Client: The target is the divalent-cation tolerance protein CutA from Chlamydia: MTAVLILTSFPSEESARSLARHLITERLASCVHVFPKGTSTYLWEGKLCESEEHHIQIKSIDIRFSEICLAIQEFSGYEVPEVLLFPIENGDPRYLNWLTILSYPEKPPLSD

The starting binder is a nanobody, numbered sequentially along its chain: EVQLVESGGGLVQAGGSLRLSCVASGIIIEDDMMAWYRQPPGNERDWVATILGEFTRYADSVKGRFTVSRDNAKNTLYLQMNSLEPEDTATYYCWDYDNKIWGQGTLVTVSS

Computed backbone of the complex, before any changes:
């Protein structure tokens, strides 16, 4: 298992905060940072686009990624939300232990 | 050969105490995320407690009564069970999340 940083962006602060509460209460993540709105600039179908959205940083473990993706899709206002996974290469061991123990599932794992 | 071997189970009166041990061989568990699970007769395996470094988590049903700990010199995981109730009757298993290995289990029976 690996500690991970998952990045997404939501169009509304309310939905971002709802996602954050859900992820923490369901033990899918150990910490969620919802940032103030910013501007995304990109090209879409040849046109310059600007959108206001809230950057969200989710600290969890790799085995939670699929469940976090489903939660993001459920809570997002976007049809195809941005979801990016970044493995945490290194960190303070005490912090990584705290992050990991809070995000691990309570269900018994399947035995191999 | 890699093994986890639980011991310390038995028959105990309600209100009593037991200490379970899980001795690891063929692996070193000092830095591993370790847990106790229990399987009541005729039921699924339920999470009891988890330890990683200095951090611990407990199921609500055992919080304040059970304490998970380890002795790294003896490569052993412990579960101290106090104020036992008939509902604590189960086969208790240790689990190593890092090595993905179960112990064989030790039976605890709490009589009223």
């Amino acid at each position: 298992m690996t500690a991970v940083l998952i990045l997404t962006s939501f169009p509304s602060e309310e939905s971002a905060r709802s996602l954050a509460r859900h992820l923490i209460t369901e033990r899918l993540a150990s910490c969620v940072h919802v940032f103030p709105k910013g501007t995304s600039t990109y090209l879409w179908e040849g046109k310059l686009c600007e959108s206001e959205e809230h950057h969200i940083q989710i600290k969890s473990i790799d085995i939670r990624f699929s469940e976090i993706c489903l939660a993001i899709q459920e809570f997002s206002g976007y049809e195809v939300p941005e979801v990016l996974l970044f493995p945490i290469e290194n960190g303070d061991p005490r912090y990584l232990n705290w992050l990991t123990i809070l995000s691990y599932p309570e269900k018994p794992p399947l035995s191999d | 050969e890699v093994q986890l071997v639980e011991s310390g189970g038995g028959l105990v009166q309600a209100g009593g105490s037991l200490r379970l041990s899980c001795v690891a061989s063929g692996i070193i568990i000092e830095d591993d995320m370790m847990a106790w699970y229990r399987q009541p007769p005729g039921n699924e395996r339920d999470w009891v407690a988890t330890i990683l470094g200095e951090f611990t988590r407990y199921a609500d049903s055992v919080k304040g009564r059970f304490t998970v700990s380890r002795d790294n010199a003896k490569n052993t995981l412990y579960l101290q069970m106090n104020s036992l109730e008939p509902e604590d009757t189960a086969t208790y298993y240790c689990w190593d999340y890092d090595n993905k290995i179960w112990g064989q289990g030790t039976l605890v029976t709490v009589s009223s």

Where do they meet?

Consultant: At CutA's helical residues R94, N97, W98 and T100 to L102, and at loop residues including M1, R27 and Y104 to P109. The binder's CDR2 covers the helical part, CDR1 and CDR3 reach Y104, and the framework meets E106, P108 and P109. Every structure and outcome here is predicted, with no measurements behind it.

Client: In the binder's CDR2, T50 rests on CutA's I101 and I51 grazes it. Y97 in CDR3 lies against CutA's Y104. Does T50S/I51L/Y97Q push affinity up or down?

Consultant: Up, by prediction, so this becomes the reference, the design that further swaps build on. Q97 hydrogen-bonds to Y104 and also reaches the target's M1. Framework Y37 gains contact with CutA's P109 but loses a hydrogen bond to the E106 backbone. Q97's new bond may help, though no swap is isolated.

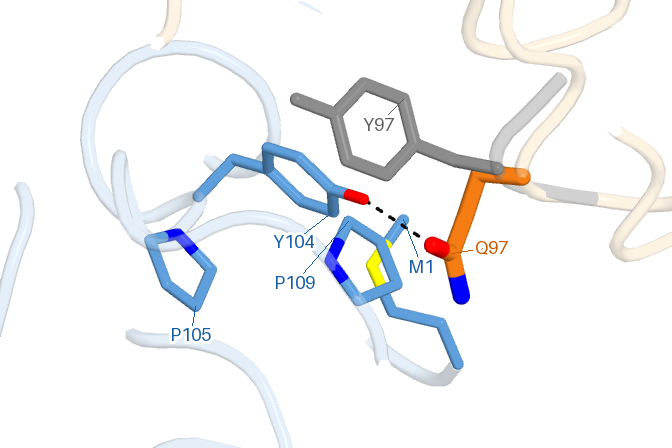
Y97Q beside target M1, Y104 and P109, with the old side chain gray, the new one orange and the target blue. Here and below, any dashes link polar atoms that lie close in one sampled model; a bond that most other predictions lack is treated as absent in the text.

Client: In CDR2, F55 touches CutA's R94, N97, W98 and I101. Binder R57 contacts R27, I101 and L102, bonds to the I101 and Y104 backbones, and forms a salt bridge with E106. Evaluate F55N/R57K.

Consultant: Predicted affinity decreases sharply. N55 retains only W98 and I101, K57 keeps the salt bridge without L102 or the backbone bonds, and binder E54 loses its salt bridge to R94. Keeping the charge apparently cannot compensate for the lost packing and hydrogen bonds.

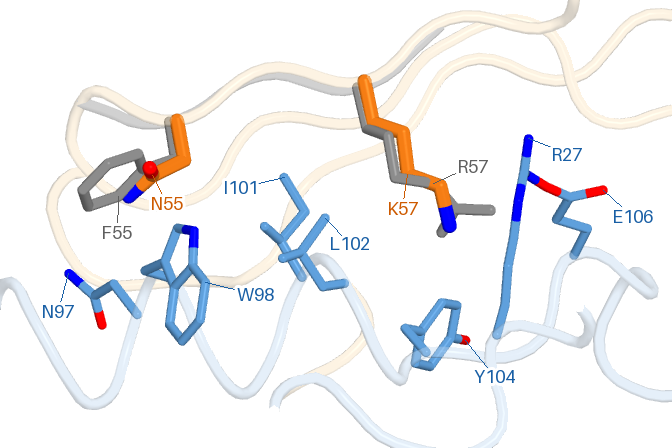
F55N/R57K among target R27, W98, I101 and E106.

Client: Binder S50 touches I101, G53 in CDR2 brushes N97, and Q97 meets M1 and Y104. Can S50K/G53L/Q97S out-bind the reference?

Consultant: No, it is predicted to fall far short. No reliable binding arrangement emerges, so crowding by the larger CDR2 side chains is only a guess.

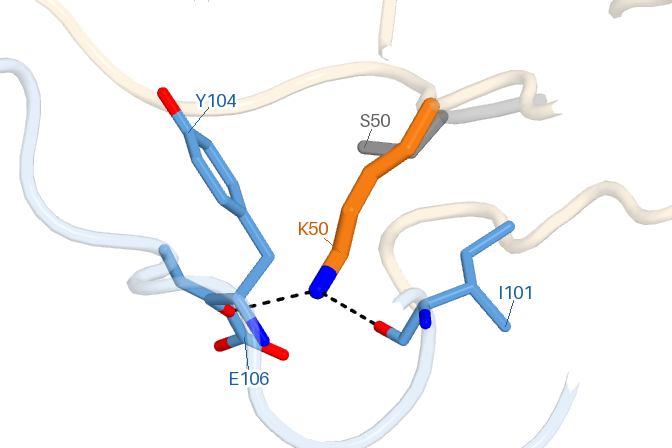
S50K near target I101, Y104 and E106.

Client: Good or bad for binding: G53H/F55I, replacing the glycine beside CutA's N97 and the ring across its helical patch?

Consultant: Very bad, as modelled. H53 meets N97, but I55 misses R94 and W98. Binder L52 loses I101 and E54 its salt bridge, although R57 gains a backbone bond to L102. Isoleucine probably covers this patch less well than a flat ring.

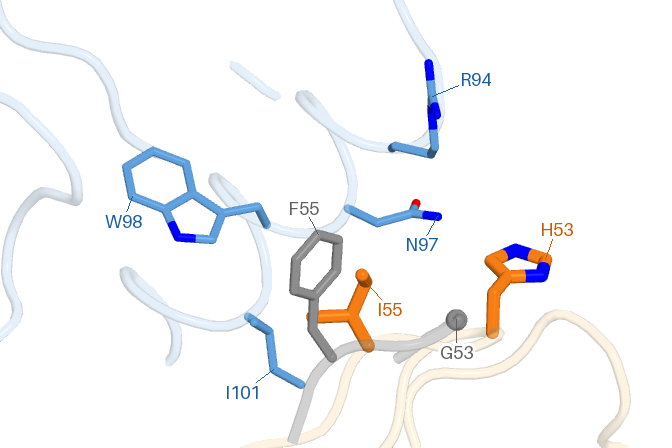
G53H/F55I with target R94, N97, W98 and I101.

Client: M33 in CDR1 touches CutA's M1, I101 and Y104. Binder L51 skims I101, and Q97 bonds to Y104. Does M33K/L51I/Q97Y move affinity up or down?

Consultant: Far down in the prediction, with no dependable placement. Two swaps merely restore starting residues, so I suspect the charged lysine among largely nonpolar neighbours.

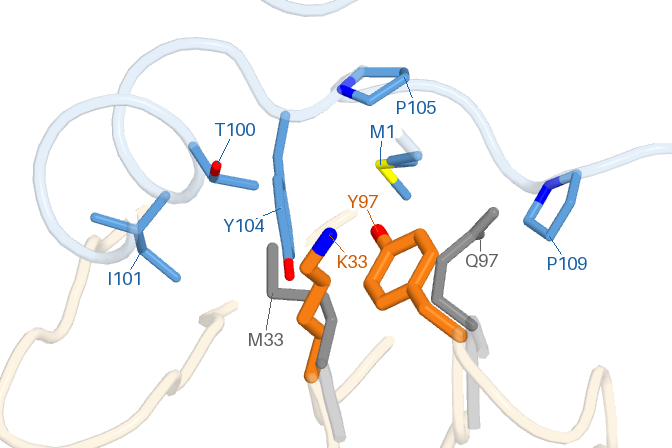
M33K/Q97Y near target M1, I101 and Y104.

Client: Evaluate L51P/G53V/F55Y, which alters CDR2's light contacts with I101 and N97 and its ring against W98.

Consultant: Computed affinity decreases greatly, and the new contacts are uncertain. Adding proline and removing glycine both restrict the backbone and could distort CDR2, so this round says little about tyrosine alone.

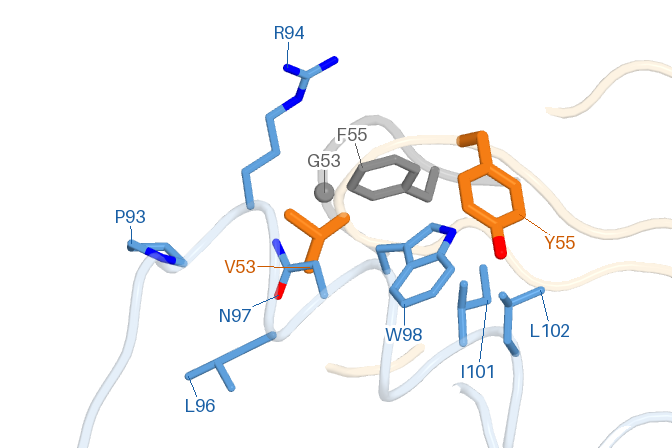
G53V/F55Y laid onto the reference's pose, near target R94, N97, W98 and I101.

Client: E54 in CDR2 pairs with CutA's R94, which F55 also touches. Can E54F/F55L beat the reference?

Consultant: No, it is expected to fall short. L55 keeps N97, W98 and I101, but F54 finds no lasting partner. Letting go of R94 is a plausible cost.

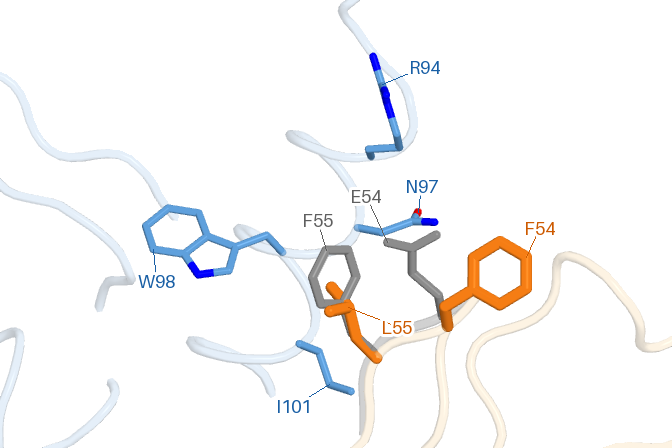
E54F/F55L beside target R94, N97, W98 and I101.

Client: Also in CDR2, L52 lies on CutA's N97, T100 and I101, E54 holds R94, and T56 grazes I101. Good or bad: L52M/E54S/T56I?

Consultant: Bad, by prediction. M52 and I56 keep the old contacts and binder M33 gains T100, but S54 drops away from R94. That again suggests the salt bridge matters.

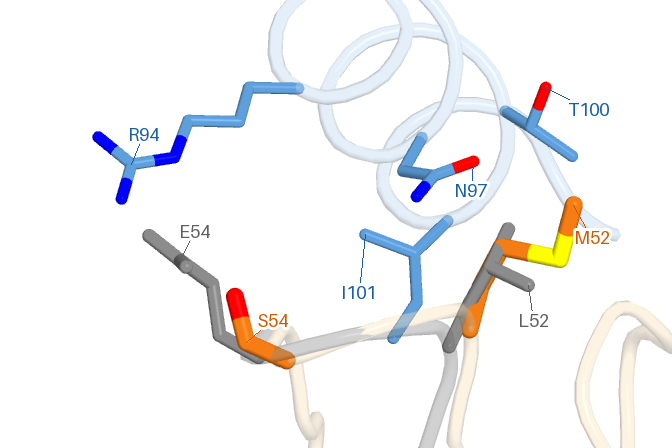
L52M/E54S with target R94, N97, T100 and I101.

Client: Binder G53 borders N97, F55 covers the helical patch, and R57 bridges to E106. Which way does G53D/F55L/R57W push affinity?

Consultant: Steeply down, as computed, with no trustworthy pose to inspect. Tryptophan cannot supply arginine's salt bridge, which may contribute.

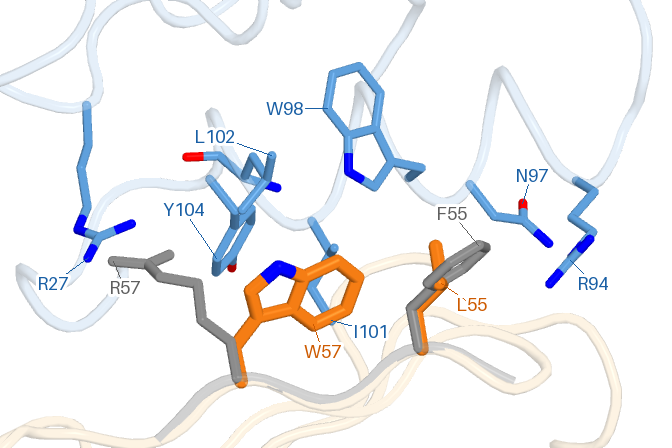
F55L/R57W laid onto the reference's pose, near target R27, W98, I101 and Y104.

Client: In CDR3, W95 and Q97 both hydrogen-bond to CutA's Y104, and W95 touches P109. Evaluate F55R/W95I/Q97F, which also replaces the ring against W98.

Consultant: Predicted affinity decreases heavily, and the binder's placement is unclear. Neither new CDR3 side chain can hydrogen-bond, and arginine may suit CutA's W98 and I101 poorly.

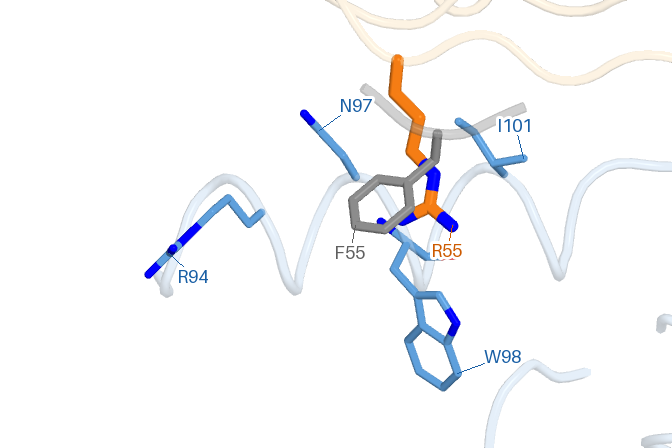
F55R near target R94, N97, W98 and I101.

Client: Binder M33 and Q97 share M1 and Y104, while S50 touches I101. Can M33K/S50T/Q97Y out-bind the reference?

Consultant: No, it falls far short in the prediction, without a convincing pose. Lysine is again the suspect, although Q97Y accompanies it both times.

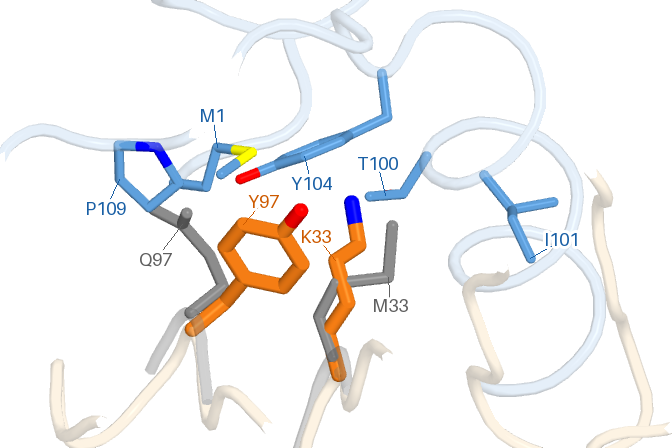
M33K/Q97Y beside target M1, T100, I101 and Y104.

Client: Good or bad: R57Q/W95F, replacing the binder's salt bridge to E106 and its tryptophan against Y104 and P109?

Consultant: Very bad, as modelled. The contacts are unresolved, but glutamine lacks the charge and phenylalanine the ring NH, so two polar links are probably lost.

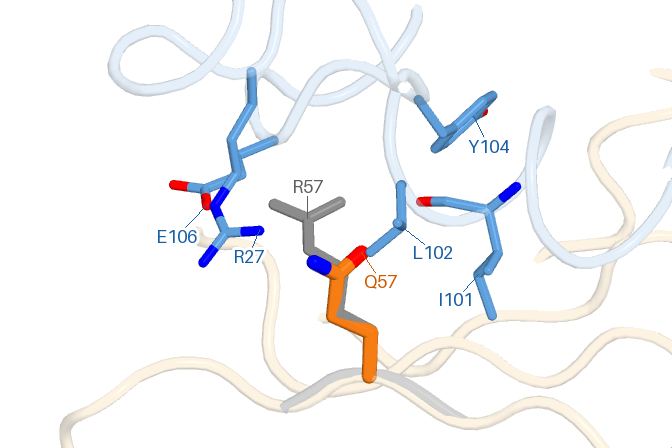
R57Q laid onto the reference's pose, near target R27, I101, Y104 and E106.

Client: Binder M33 touches M1, I101 and Y104, and Q97 touches M1 and bonds to Y104. Does M33L/Q97D send affinity up or down?

Consultant: Up, by prediction, making this the new reference. Both residues now contact just Y104, with D97 keeping the hydrogen bond. A compact nonpolar residue and a charged acceptor may suit the tyrosine's ring and hydroxyl, but the contacts alone don't explain the gain.

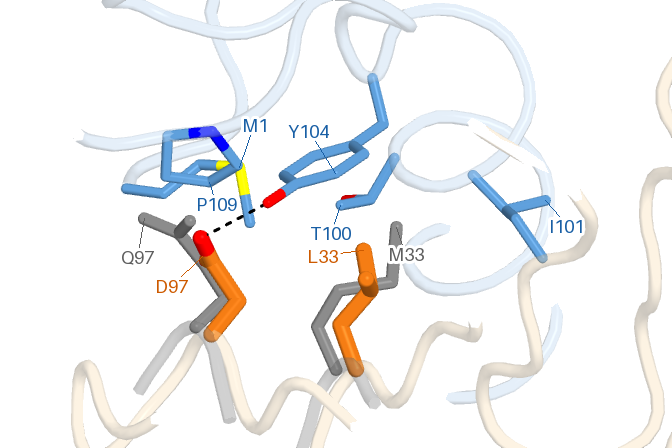
M33L/Q97D around target M1, I101 and Y104.

Client: Evaluate R57L/D97F. Binder R57 holds E106 and the nearby target backbone, and D97 bonds to Y104.

Consultant: Expected affinity decreases sharply. L57 still lies against R27, I101 and L102, and F97 against Y104, but their polar links vanish. Binder W95 also loses its Y104 bond, and Y37 its P109 contact. Packing alone seems insufficient here.

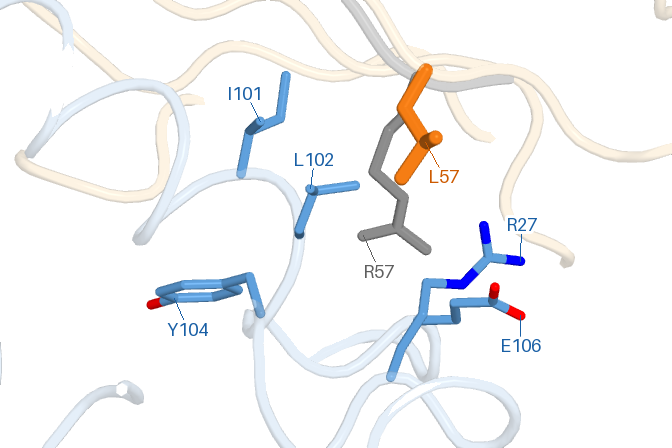
R57L among target R27, I101, L102 and E106.

Client: Binder L33 touches Y104, and L52 spans N97, T100 and I101. Can L33M/L52Y outdo the reference?

Consultant: No, it is predicted to fall short. M33 adds I101 and Y52 keeps the same partners, so the contacts offer no clear reason.

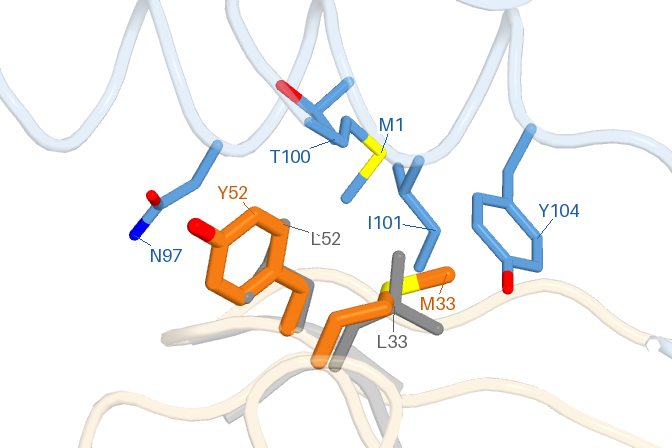
L33M/L52Y with target N97, T100, I101 and Y104.

Client: Binder S50 rests on I101, while D98 in CDR3 has no stable target contact. Good or bad: S50T/D98K?

Consultant: Good, as computed, and both swaps are kept. T50 still touches I101, K98 has no steady partner, and R57 loses its two backbone bonds. The contacts don't explain the gain; threonine's extra methyl or the altered charge might.

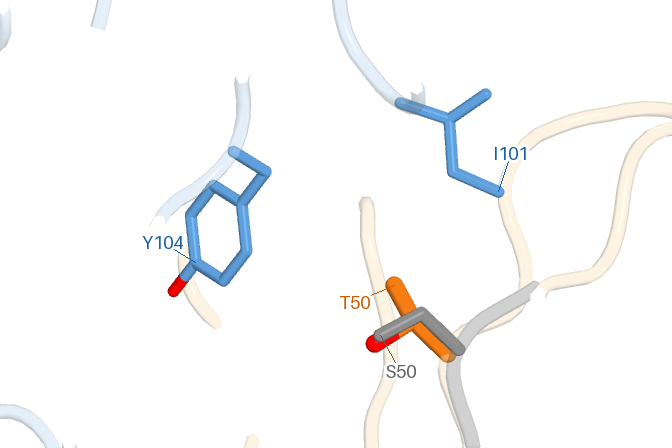
S50T beside target I101 and Y104.

Client: Which design is best overall?

Consultant: That one, which carries M33L/I51L/Y97D/D98K relative to the start. It is predicted to bind far better than the start, with a confidently modelled interface: EVQLVESGGGLVQAGGSLRLSCVASGIIIEDDLMAWYRQPPGNERDWVATLLGEFTRYADSVKGRFTVSRDNAKNTLYLQMNSLEPEDTATYYCWDDKNKIWGQGTLVTVSS

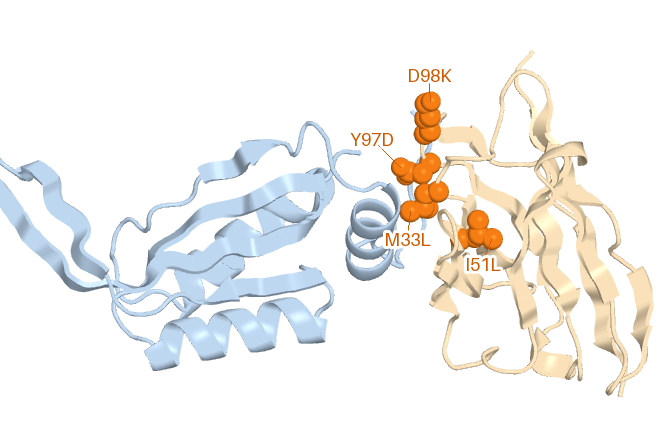
The final complex, with the target pale blue, the binder pale orange and side chains that differ from the start as orange spheres.

Client: So what does this target want from a binder?

Consultant: The predictions favor nonpolar cover from binder L52 and F55 over CutA's N97, W98, T100 and I101, with a small residue at 50. They favor salt bridges on either side, from binder E54 to R94 and from R57 to E106. Around CutA's Y104, they prefer leucine at 33 and hydrogen bonds from W95 and D97, while framework Y37, R45, W47 and W102 support the target's E106 to P109 stretch.

Since the swaps come in groups, individual preferences remain inferences. Still, the predictions argue against lysine at 33 or 50, replacing G53, removing the charge at 54 or 57, and giving up F55 or W95.